# Reading an antibody interface on an MmcQ/YjbR protein, swap by swap

The surface this antibody Fv covers is mostly loop: a stretch rich in aromatic side chains, a neighbouring pair of arginines, and parts of the adjoining helix and strands. It belongs to an MmcQ/YjbR family DNA-binding protein from Caulobacteraceae.

Target: MSTREDARRIALGLPEAYEDTHRRAPSFRVDKRIFCMFPRETAHITLKLEREDQLNMIEGHPEAVGPARLYAHHGWTYVWTEQADEALLGDLLRLAWTHVAPRRLVRRAQP

Starting Fv: VH: EVKLQESGPSLVKPSQTLSLTCSVTGDSVSSDAWSWIRQFPGNRLEYMGFVDGDGYTDYNPSLKSRISITRDTSKNQYYLDLNSVTTEDTAVYYCANGYEEYWGQGTTVTVSS VL: DIELTQSPATLSVTPGNSVSISCRASQSLSKSRRSSLSFWYQQKSHESPRLLIKYNNELASGIPSRFSGSGSGTDFTLSINSVETEDLAVYFCQQVRLGGTTFGGGTKLEIK

This is the structural model for those sequences.
């Protein structure tokens, strides 16, 4: 089980990630692009995933990952942190960051 | 407290454009997404689409060729235009925020000759 | 396209008893419990819909705890424990999925 504080820590640990605000809620960005948001008054966080990753993660994690209510066809995806262990949360945040990050940073992050 | 109120004509002739306004108070149009939903005679609800604070729109595919949703941040309003209406567009039209937590009271639009 | 079937179409209940309303999609795109998200609305006569349950099982702000949501995949349920006379209304489900957003046809709750 994970929390929004776990998600914040993991997101800010990604290369050049920083916290900002989007529509009065915390957002997490790299190179100005949002990869994660903490919507107000919800039990989930929101991630921007590449469409194939979105489909795979929704299918593979039936208790934790679902399509966003709005913008789902652009890859926006809900994650219920209390239904995700830290490993899954880390994988999801890394996928979201990888989707929006500049290629130079993505290449550096590869093993 | 967020409040939404629809305004516009109650009668529109076939083939014309139905144009409605939603006035928002208690929040800024730029801070959220804003939707239109309609309810036909017989109670069936249909989601029409939304516009967000940046002007991005997304529409129900069944309406995509006829619908436009826009906003005016200076007036704190957003709008529905539905082109080429027929009698099948007769409904109660609601504005709501994009997460449908706050709804207007609805406005009845009849499409008739 | 996916259609939602709400059942029953009409319920009649004595105050204090409990009821359940079903919302089923005609087809699932996935086996995931989060592949569709359900929302439930109450609409009283001459009023706009009011959000009751969000994201399958989360109570909306200001909604009494006698309302609850459950289910996953294509199959969702609204439960009202110890129905009260002010619960007279039509209840709508809504399912949100990658292919779009659909409302159910409604269930009329009548009070005996």
């Amino acid at each position: 089980m994970s929390t929004r504080e776990d998600a914040r820590r993991i997101a800010l640990g990604l290369p050049e990630a920083y916290e900002d605000t989007h529509r009065r809620a915390p957002s997490f960005r790299v190179d100005k692009r949002i990869f994660c948001m903490f919507p107000r008054e919800t039990a989930h966080i929101t991630l921007k995933l590449e469409r194939e990753d979105q489909l795979n993660m929704i299918e593979g994690h039936p208790e934790a990952v679902g399509p966003a209510r709005l913008y789902a066809h652009h890859g926006w995806t809900y994650v219920w942190t209390e239904q995700a262990d830290e490993a899954l949360l880390g994988d999801l945040l890394r996928l979201a960051w990888t989707h929006v990050a500049p290629r130079r940073l993505v290449r550096r992050a590869q093993p | 407290e967020v409040k939404l109120q629809e305004s516009g004509p109650s009668l529109v002739k076939p083939s014309q454009t139905l144009s409605l306004t939603c006035s928002v108070t208690g929040d800024s149009v730029s801070s959220d997404a804003w939707s239109w939903i309609r309810q036909f005679p017989g109670n069936r609800l249909e989601y029409m689409g939304f516009v967000d604070g940046d002007g991005y729109t997304d529409y129900n595919p069944s309406l995509k060729s006829r619908i436009s949703i826009t906003r005016d941040t200076s007036k704190n309003q957003y709008y529905l235009d539905l082109n080429s209406v027929t009698t099948e567009d007769t409904a109660v039209y609601y504005c709501a925020n994009g997460y449908e937590e706050y709804w207007g009271q609805g406005t009845t639009v009849t499409v008739s000759s | 396209d996916i259609e939602l079937t709400q059942s029953p179409a009409t319920l009649s209940v004595t105050p204090g008893n409990s009821v359940s309303i079903s919302c089923r999609a005609s087809q699932s795109l996935s086996k995931s419990r989060r592949s569709s998200l359900s929302f439930w609305y109450q609409q009283k006569s001459h009023e706009s819909p009011r959000l009751l349950i969000k994201y399958n099982n989360e109570l909306a702000s200001g909604i009494p705890s006698r309302f609850s949501g459950s289910g996953s995949g294509t199959d969702f349920t609204l439960s009202i424990n110890s129905v009260e006379t002010e619960d007279l209304a039509v209840y709508f489900c809504q399912q949100v999925r990658l292919g779009g957003t659909t409302f159910g046809g409604g269930t009329k709750l009548e009070i005996k």

The structures and every effect on binding come from a prediction model's assessment of the interface, and nothing here is measured.

Binder residues carry HC or LC for heavy or light chain, numbered sequentially along each. Residues without a chain label are the target's. Each round modifies the incumbent, the best design so far, and is compared with it.

## Round 1: LC p.Leu98Ile

With LC p.Leu98Ile, the design scores level with the start, which remains the incumbent. In CDR-L3, the leucine lies against Leu55, Ile58, Pro67 and Ala72. Isoleucine keeps Leu55 and Pro67 and trades the others for Gln54, apparently an even exchange between similar hydrophobic shapes.

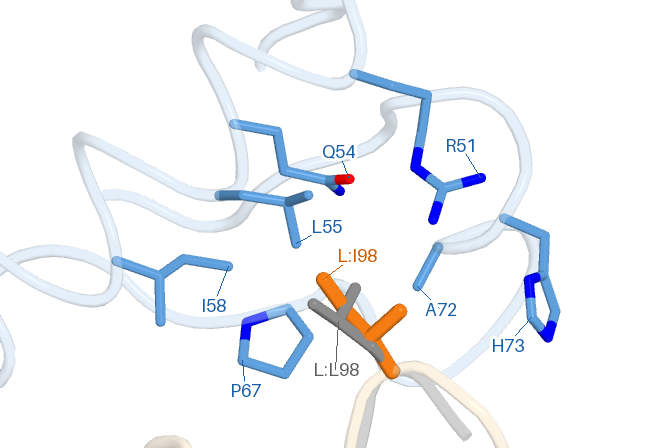
LC p.Leu98Ile near Gln54, Leu55 and Pro67, with the old side chain gray, the new one orange and target residues blue. Each close-up shows one of several predicted models, with close polar atoms joined by dashes; the discussion ignores those that don't recur across predictions.

## Round 2: HC p.Ser31Phe and LC p.Leu98Ile

Pairing HC p.Ser31Phe with LC p.Leu98Ile improves the modelled interface, and both go into the new incumbent. The CDR-H1 serine only grazes Arg23 and Arg24, whereas phenylalanine rests against both. Aromatic rings suit an arginine's flat guanidinium group and aliphatic stem.

The isoleucine now meets Gln54, Ala72 and His73. Since it is neutral alone, the phenylalanine probably supplies the gain, despite the loss of the HC Tyr99 backbone hydrogen bond to Arg69 and the LC Arg33 salt bridge to Glu63.

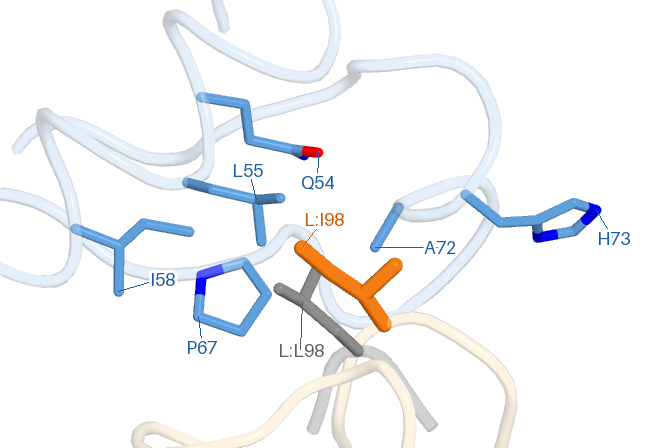
LC p.Leu98Ile with Gln54, Ala72 and His73.

## Round 3: HC p.Tyr56Gln and LC p.Ile98Tyr

HC p.Tyr56Gln with LC p.Ile98Tyr scores far below the incumbent. In CDR-H2, HC Tyr56 leans on Tyr71 and hydrogen-bonds to His73 and His74, while glutamine manages only a brush with Tyr71. The bulkier LC Tyr98 leaves Gln54, Ala72 and His73 for Leu55 and Pro67. Both swaps remove contact with His73, and either could be responsible.

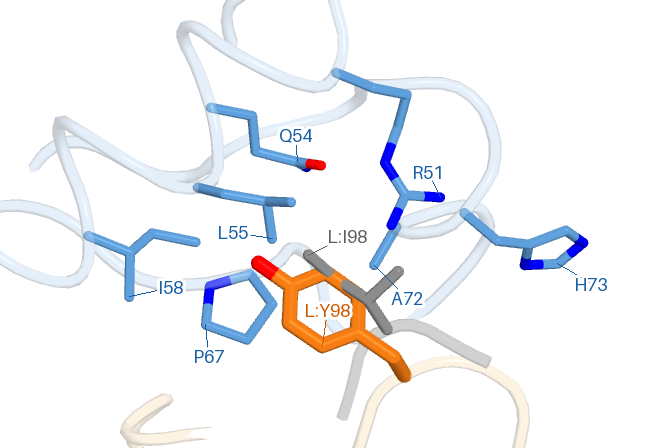
LC p.Ile98Tyr among Gln54, Leu55, Pro67, Ala72 and His73.

## Round 4: HC p.Ala33Lys

HC p.Ala33Lys is predicted to destabilize the complex severely. Lysine at this CDR-H1 position reaches Leu70 and Tyr71 better than alanine does, but brings positive charge close to Arg23. Hydrogen bonds from HC Tyr56 to His73 and from the HC Gly98 backbone to Arg69 also disappear. Repulsion and crowding likely outweigh the extra contact.

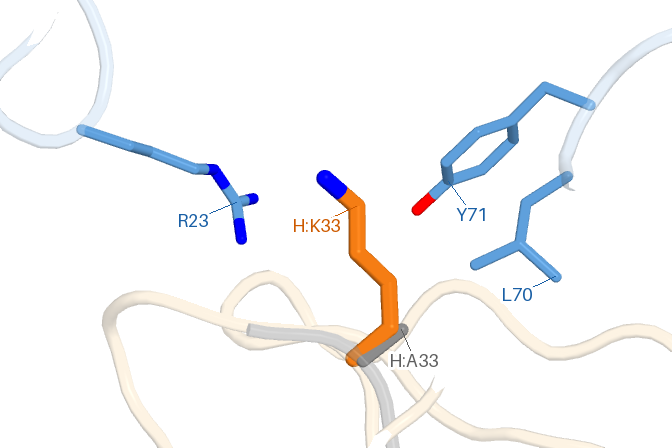
HC p.Ala33Lys beside Arg23, Leu70 and Tyr71.

## Round 5: HC p.Gly98Tyr

HC p.Gly98Tyr makes no appreciable difference in silico and is not kept. The CDR-H3 glycine's backbone hydrogen bond to Arg69 gives way to a ring that contacts Arg69 and Leu70 and hydrogen-bonds to Tyr78. HC Glu100 switches its salt bridge from Arg69 to Arg40, and HC Glu101 takes over at Arg69. Gains and losses seem to cancel.

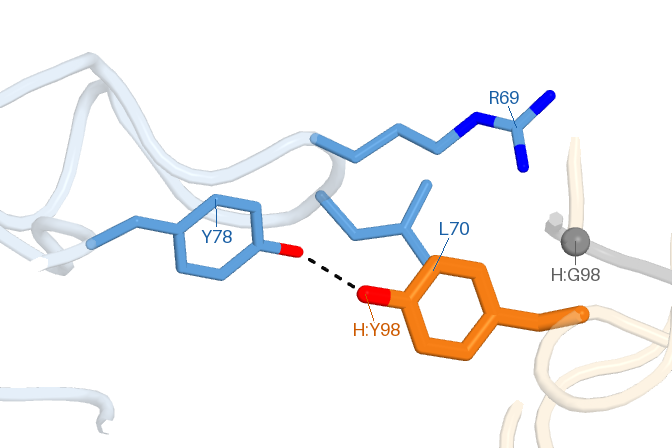
HC p.Gly98Tyr with Arg69, Leu70 and Tyr78.

## Round 6: LC p.Phe39Trp

After LC p.Phe39Trp, predicted binding is essentially unchanged, so the incumbent stays. Either ring at this CDR-L1 position sits against Arg69, and the larger one finds no additional partner.

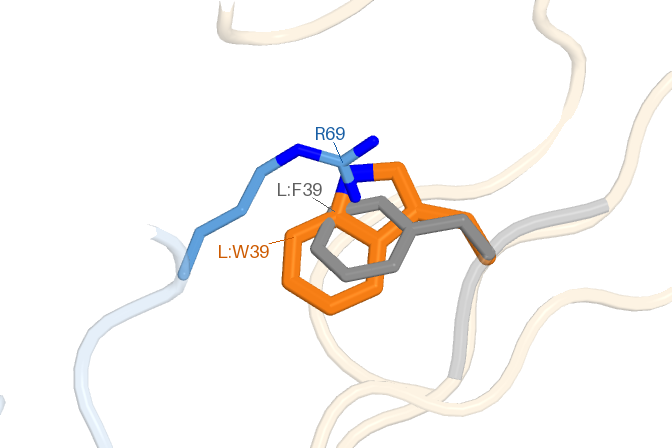
LC p.Phe39Trp next to Arg69.

## Round 7: HC p.Asp52Ser

HC p.Asp52Ser is predicted to impair binding. The CDR-H2 aspartate forms a salt bridge with Arg23 and a hydrogen bond with Tyr71. Serine still touches Tyr71 but makes neither bond, and the neighbouring HC Asp54 loses its own bridge to Arg23. This suggests that the carboxylate holds the arginine in place for both acids.

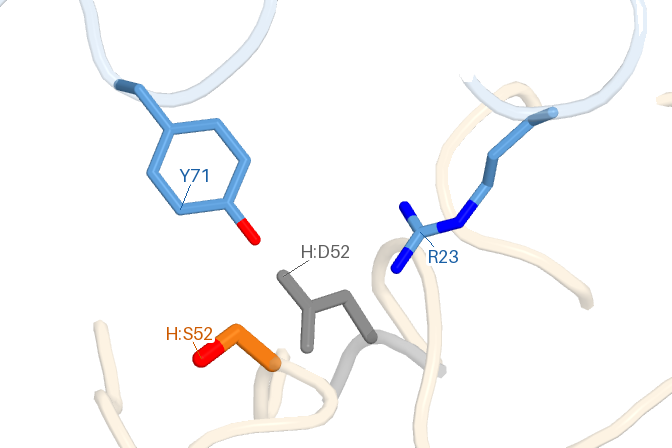
HC p.Asp52Ser with Arg23 and Tyr71.

## Round 8: HC p.Tyr99Phe and LC p.Leu37Asp

The modelled interface deteriorates sharply under HC p.Tyr99Phe and LC p.Leu37Asp. In CDR-H3, phenylalanine keeps the tyrosine's contact with Arg69 but not with Leu70. In CDR-L1, leucine nestles against Pro67, Tyr78 and Trp80, a patch that aspartate hardly reaches. A charge is a poor match for those rings, making it the likelier culprit, though this round cannot separate the swaps.

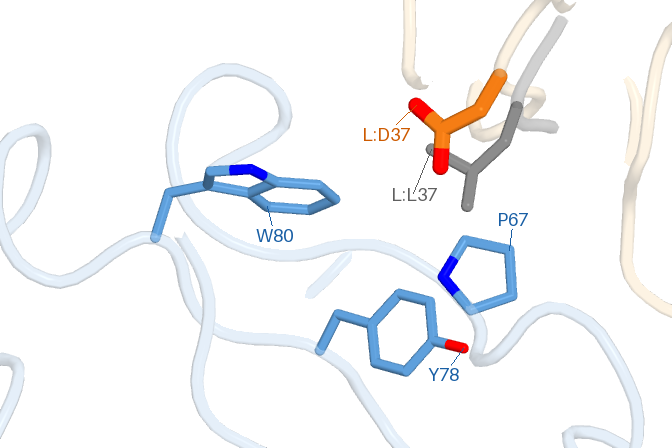
LC p.Leu37Asp facing Pro67, Tyr78 and Trp80.

## Round 9: HC p.Phe31Ser and HC p.Tyr56Phe

Together, HC p.Phe31Ser and HC p.Tyr56Phe underperform the incumbent in silico. The restored serine hydrogen-bonds to Arg24 but no longer offers a ring to the arginine pair. HC Phe56 lies against Tyr71 and His74, yet without a hydroxyl it loses the hydrogen bonds to the histidines. Either loss may account for the drop.

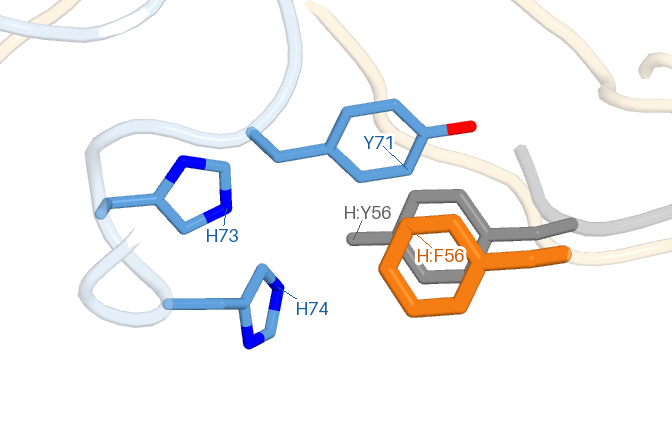
HC p.Tyr56Phe with Tyr71, His73 and His74.

## Round 10: HC p.Asp52Thr and HC p.Gly98Gln

Combining HC p.Asp52Thr and HC p.Gly98Gln is predicted to impair binding heavily. Threonine, like serine, touches Tyr71 without the aspartate's salt bridge or hydrogen bond. Glutamine contacts Leu70, but the glycine's backbone bond to Arg69 is gone. Both arginines thus lose a partner, although each swap's share of the damage is unknown.

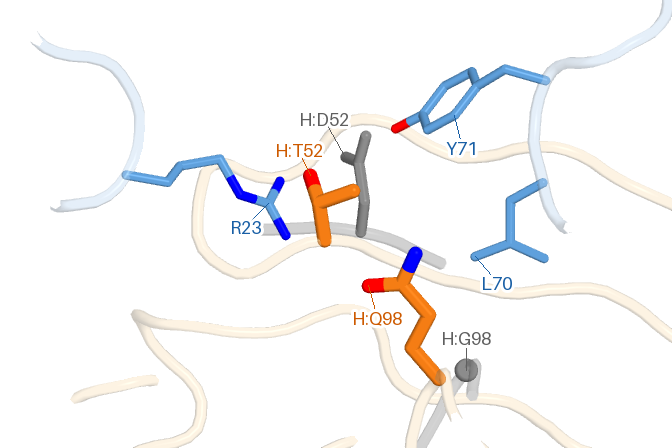
HC p.Asp52Thr and HC p.Gly98Gln with Arg23, Leu70 and Tyr71.

## Round 11: HC p.Ser30Lys

HC p.Ser30Lys scores on a par with the incumbent and is set aside. Both serine and lysine at this CDR-H1 position are marginal to Arg23. Unlike at HC position 33, the added charge presumably has room to stay away.

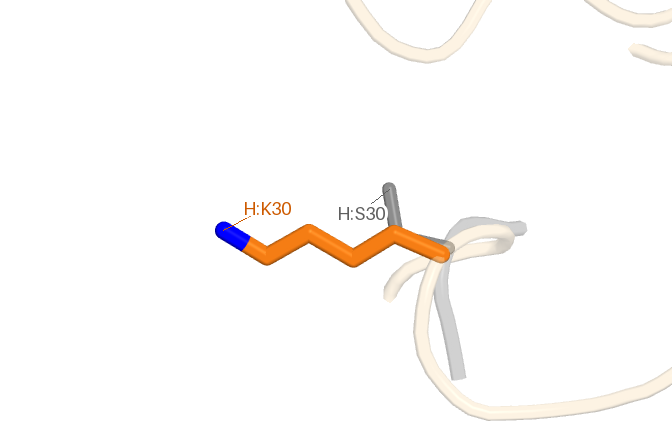
HC p.Ser30Lys, with no target residue near enough to draw.

## Round 12: HC p.Gly98Asp

With HC p.Gly98Asp, the modelled interface deteriorates. Aspartate touches Leu70, forms no salt bridge with Arg69 and forfeits the backbone hydrogen bond. Tyrosine also loses that bond at no net cost, so the likely difference is that the ring compensates while an unpaired charge beside leucine does not.

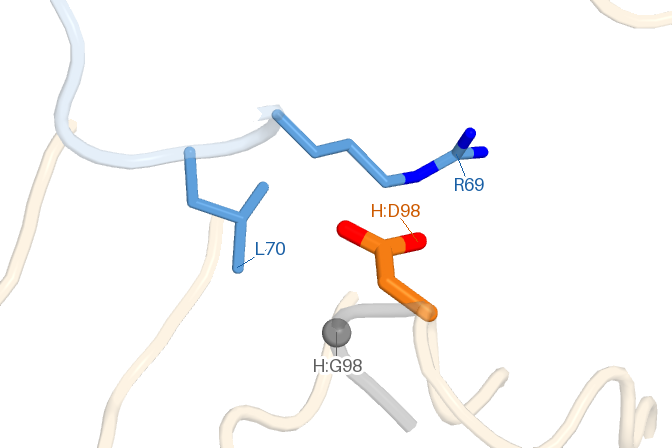
HC p.Gly98Asp near Arg69 and Leu70.

## Round 13: HC p.Phe31Trp and LC p.Tyr55Asn

HC p.Phe31Trp plus LC p.Tyr55Asn leaves predicted binding about where it was, and neither is adopted. Tryptophan covers Arg23 and Arg24 as phenylalanine does. In CDR-L2, asparagine retains Trp80 but gives up the tyrosine's contacts with His44 and Tyr78. Those contacts may be dispensable, or the tryptophan may offset their loss.

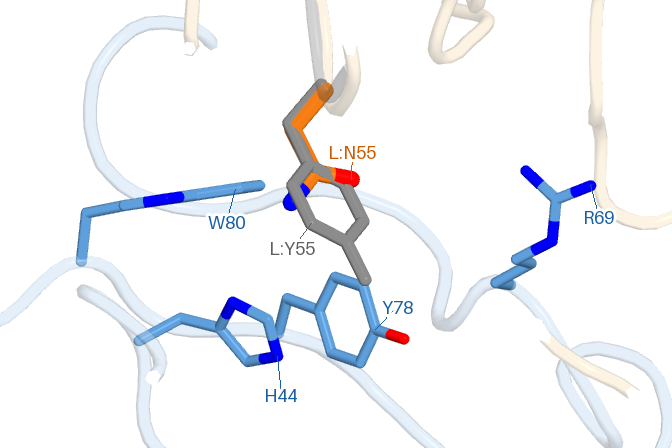
LC p.Tyr55Asn with His44, Tyr78 and Trp80.

## Round 14: HC p.Gly53Leu

The design carrying HC p.Gly53Leu underperforms badly in silico. The CDR-H2 glycine sits between HC Asp52 and HC Asp54, scarcely meeting Arg23. Leucine presses against that arginine, and both aspartates lose their salt bridges to it. The added bulk probably displaces Arg23 or distorts a turn that favors glycine.

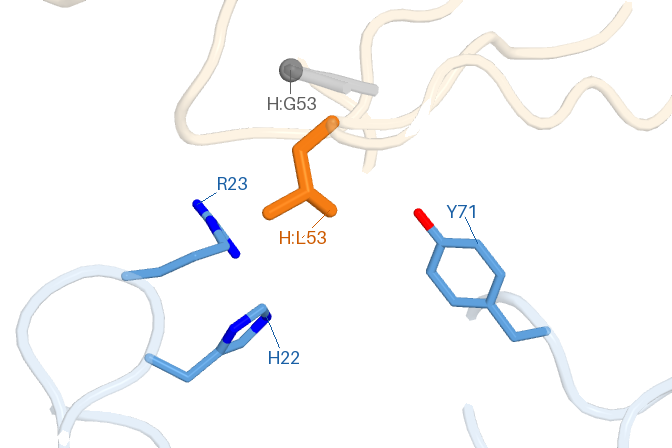
HC p.Gly53Leu near His22, Arg23 and Tyr71.

## Round 15: HC p.Tyr99Phe and LC p.Arg34Glu

HC p.Tyr99Phe with LC p.Arg34Glu roughly ties the incumbent, which stays. Phenylalanine again loses Leu70 and keeps Arg69, this time adding a backbone hydrogen bond as HC Gly98 loses its own. In CDR-L1, the arginine's salt bridge to Glu59 goes, and glutamate finds no lasting partner. The contacts do not explain why that is tolerated. Still, the tie points further toward LC Asp37 as the problem in round 8.

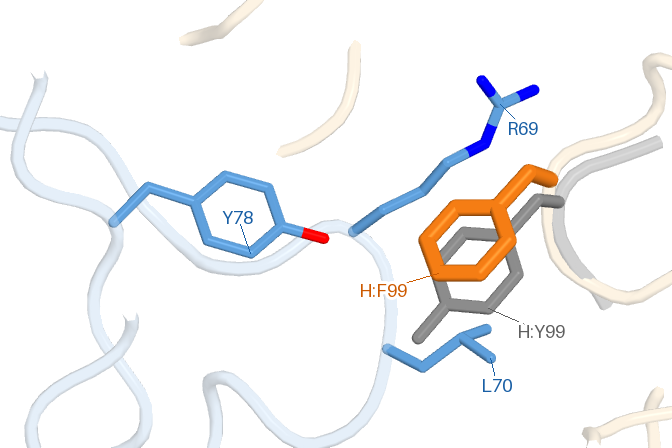
HC p.Tyr99Phe with Arg69, Leu70 and Tyr78.

## Round 16: LC p.Leu37Tyr

LC p.Leu37Tyr has no clear effect on the modelled interface and is not carried forward. Tyrosine keeps Pro67 and Trp80, exchanges Tyr78 for Gly66 and hydrogen-bonds to the Pro67 backbone. Meanwhile, LC Ile98 loses Gln54 and His73. The patch seems to accept either a ring or an aliphatic side chain.

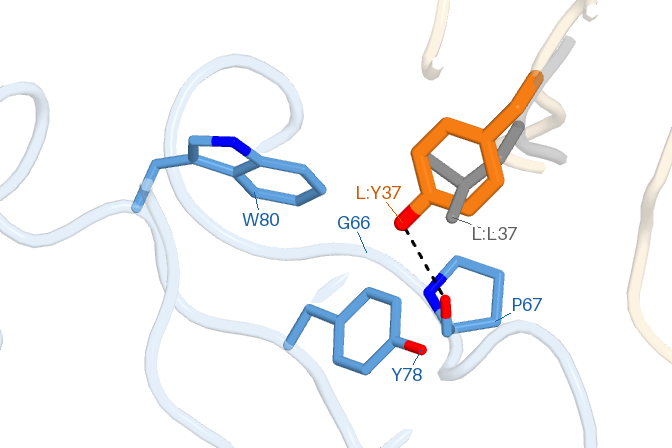
LC p.Leu37Tyr with Gly66, Pro67, Tyr78 and Trp80.

## Round 17: LC p.Lys31Arg

LC p.Lys31Arg is predicted to stabilize the complex and becomes the incumbent. The CDR-L1 lysine has no consistent target contact. Arginine forms salt bridges with Glu52 and Glu59, hydrogen-bonds to Asn56 and lies along Leu55. The charge is unchanged, so the gain probably comes from the guanidinium's reach and ability to engage several groups on this helical face.

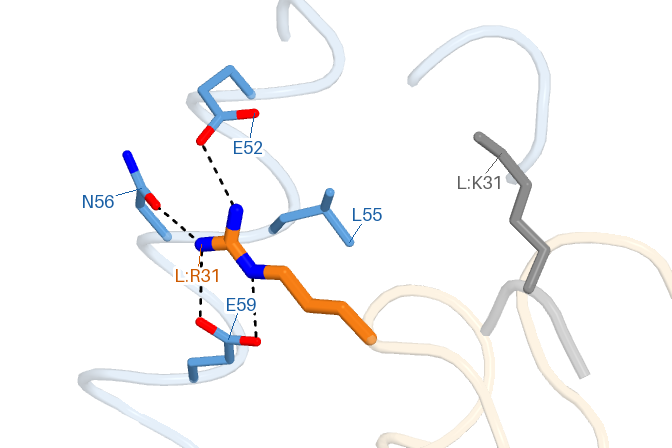
LC p.Lys31Arg with Glu52, Leu55, Asn56 and Glu59, the old binder overlaid on the new pose.

## The resulting design

The best design carries HC p.Ser31Phe, LC p.Leu98Ile and LC p.Lys31Arg. It scores far above the start, with a confidently predicted interface.

Final Fv: VH: EVKLQESGPSLVKPSQTLSLTCSVTGDSVSFDAWSWIRQFPGNRLEYMGFVDGDGYTDYNPSLKSRISITRDTSKNQYYLDLNSVTTEDTAVYYCANGYEEYWGQGTTVTVSS VL: DIELTQSPATLSVTPGNSVSISCRASQSLSRSRRSSLSFWYQQKSHESPRLLIKYNNELASGIPSRFSGSGSGTDFTLSINSVETEDLAVYFCQQVRIGGTTFGGGTKLEIK

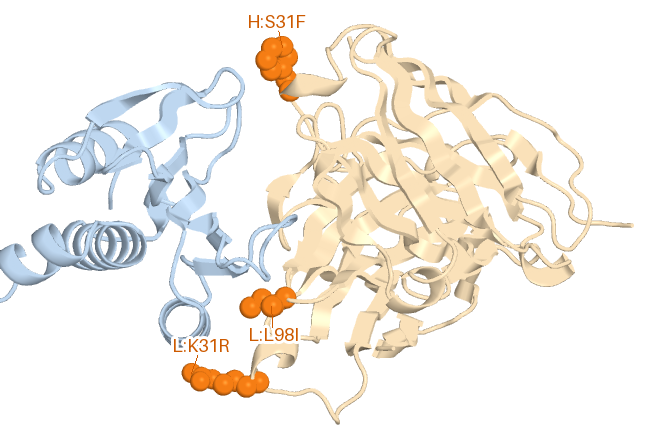
The final complex, target pale blue and binder pale orange, with side chains that differ from the start as orange spheres.

## What this target wants

Around Arg23 and Arg24, the predictions favor an aromatic ring at HC 31 and acids at HC 52 and HC 54, with glycine between them. On the acidic helix, they favor arginine at LC 31.

In the central loop, the best model keeps HC Tyr56 against Tyr71 and the histidines, though that tyrosine is never changed alone. Arg69 is held by HC Gly98, HC Tyr99 and HC Glu100, along with LC Phe39, LC Tyr41, LC Gln94 and LC Val96. Leucine or tyrosine suits LC 37, over Pro67 and Trp80, and leucine or isoleucine suits LC 98.

The predictions argue against lysine at HC 33, bulk at HC 53, removing the HC 52 carboxylate, and aspartate at HC 98 or, probably, LC 37. Extra contact brings no predicted benefit here when it costs the salt bridges to Arg23.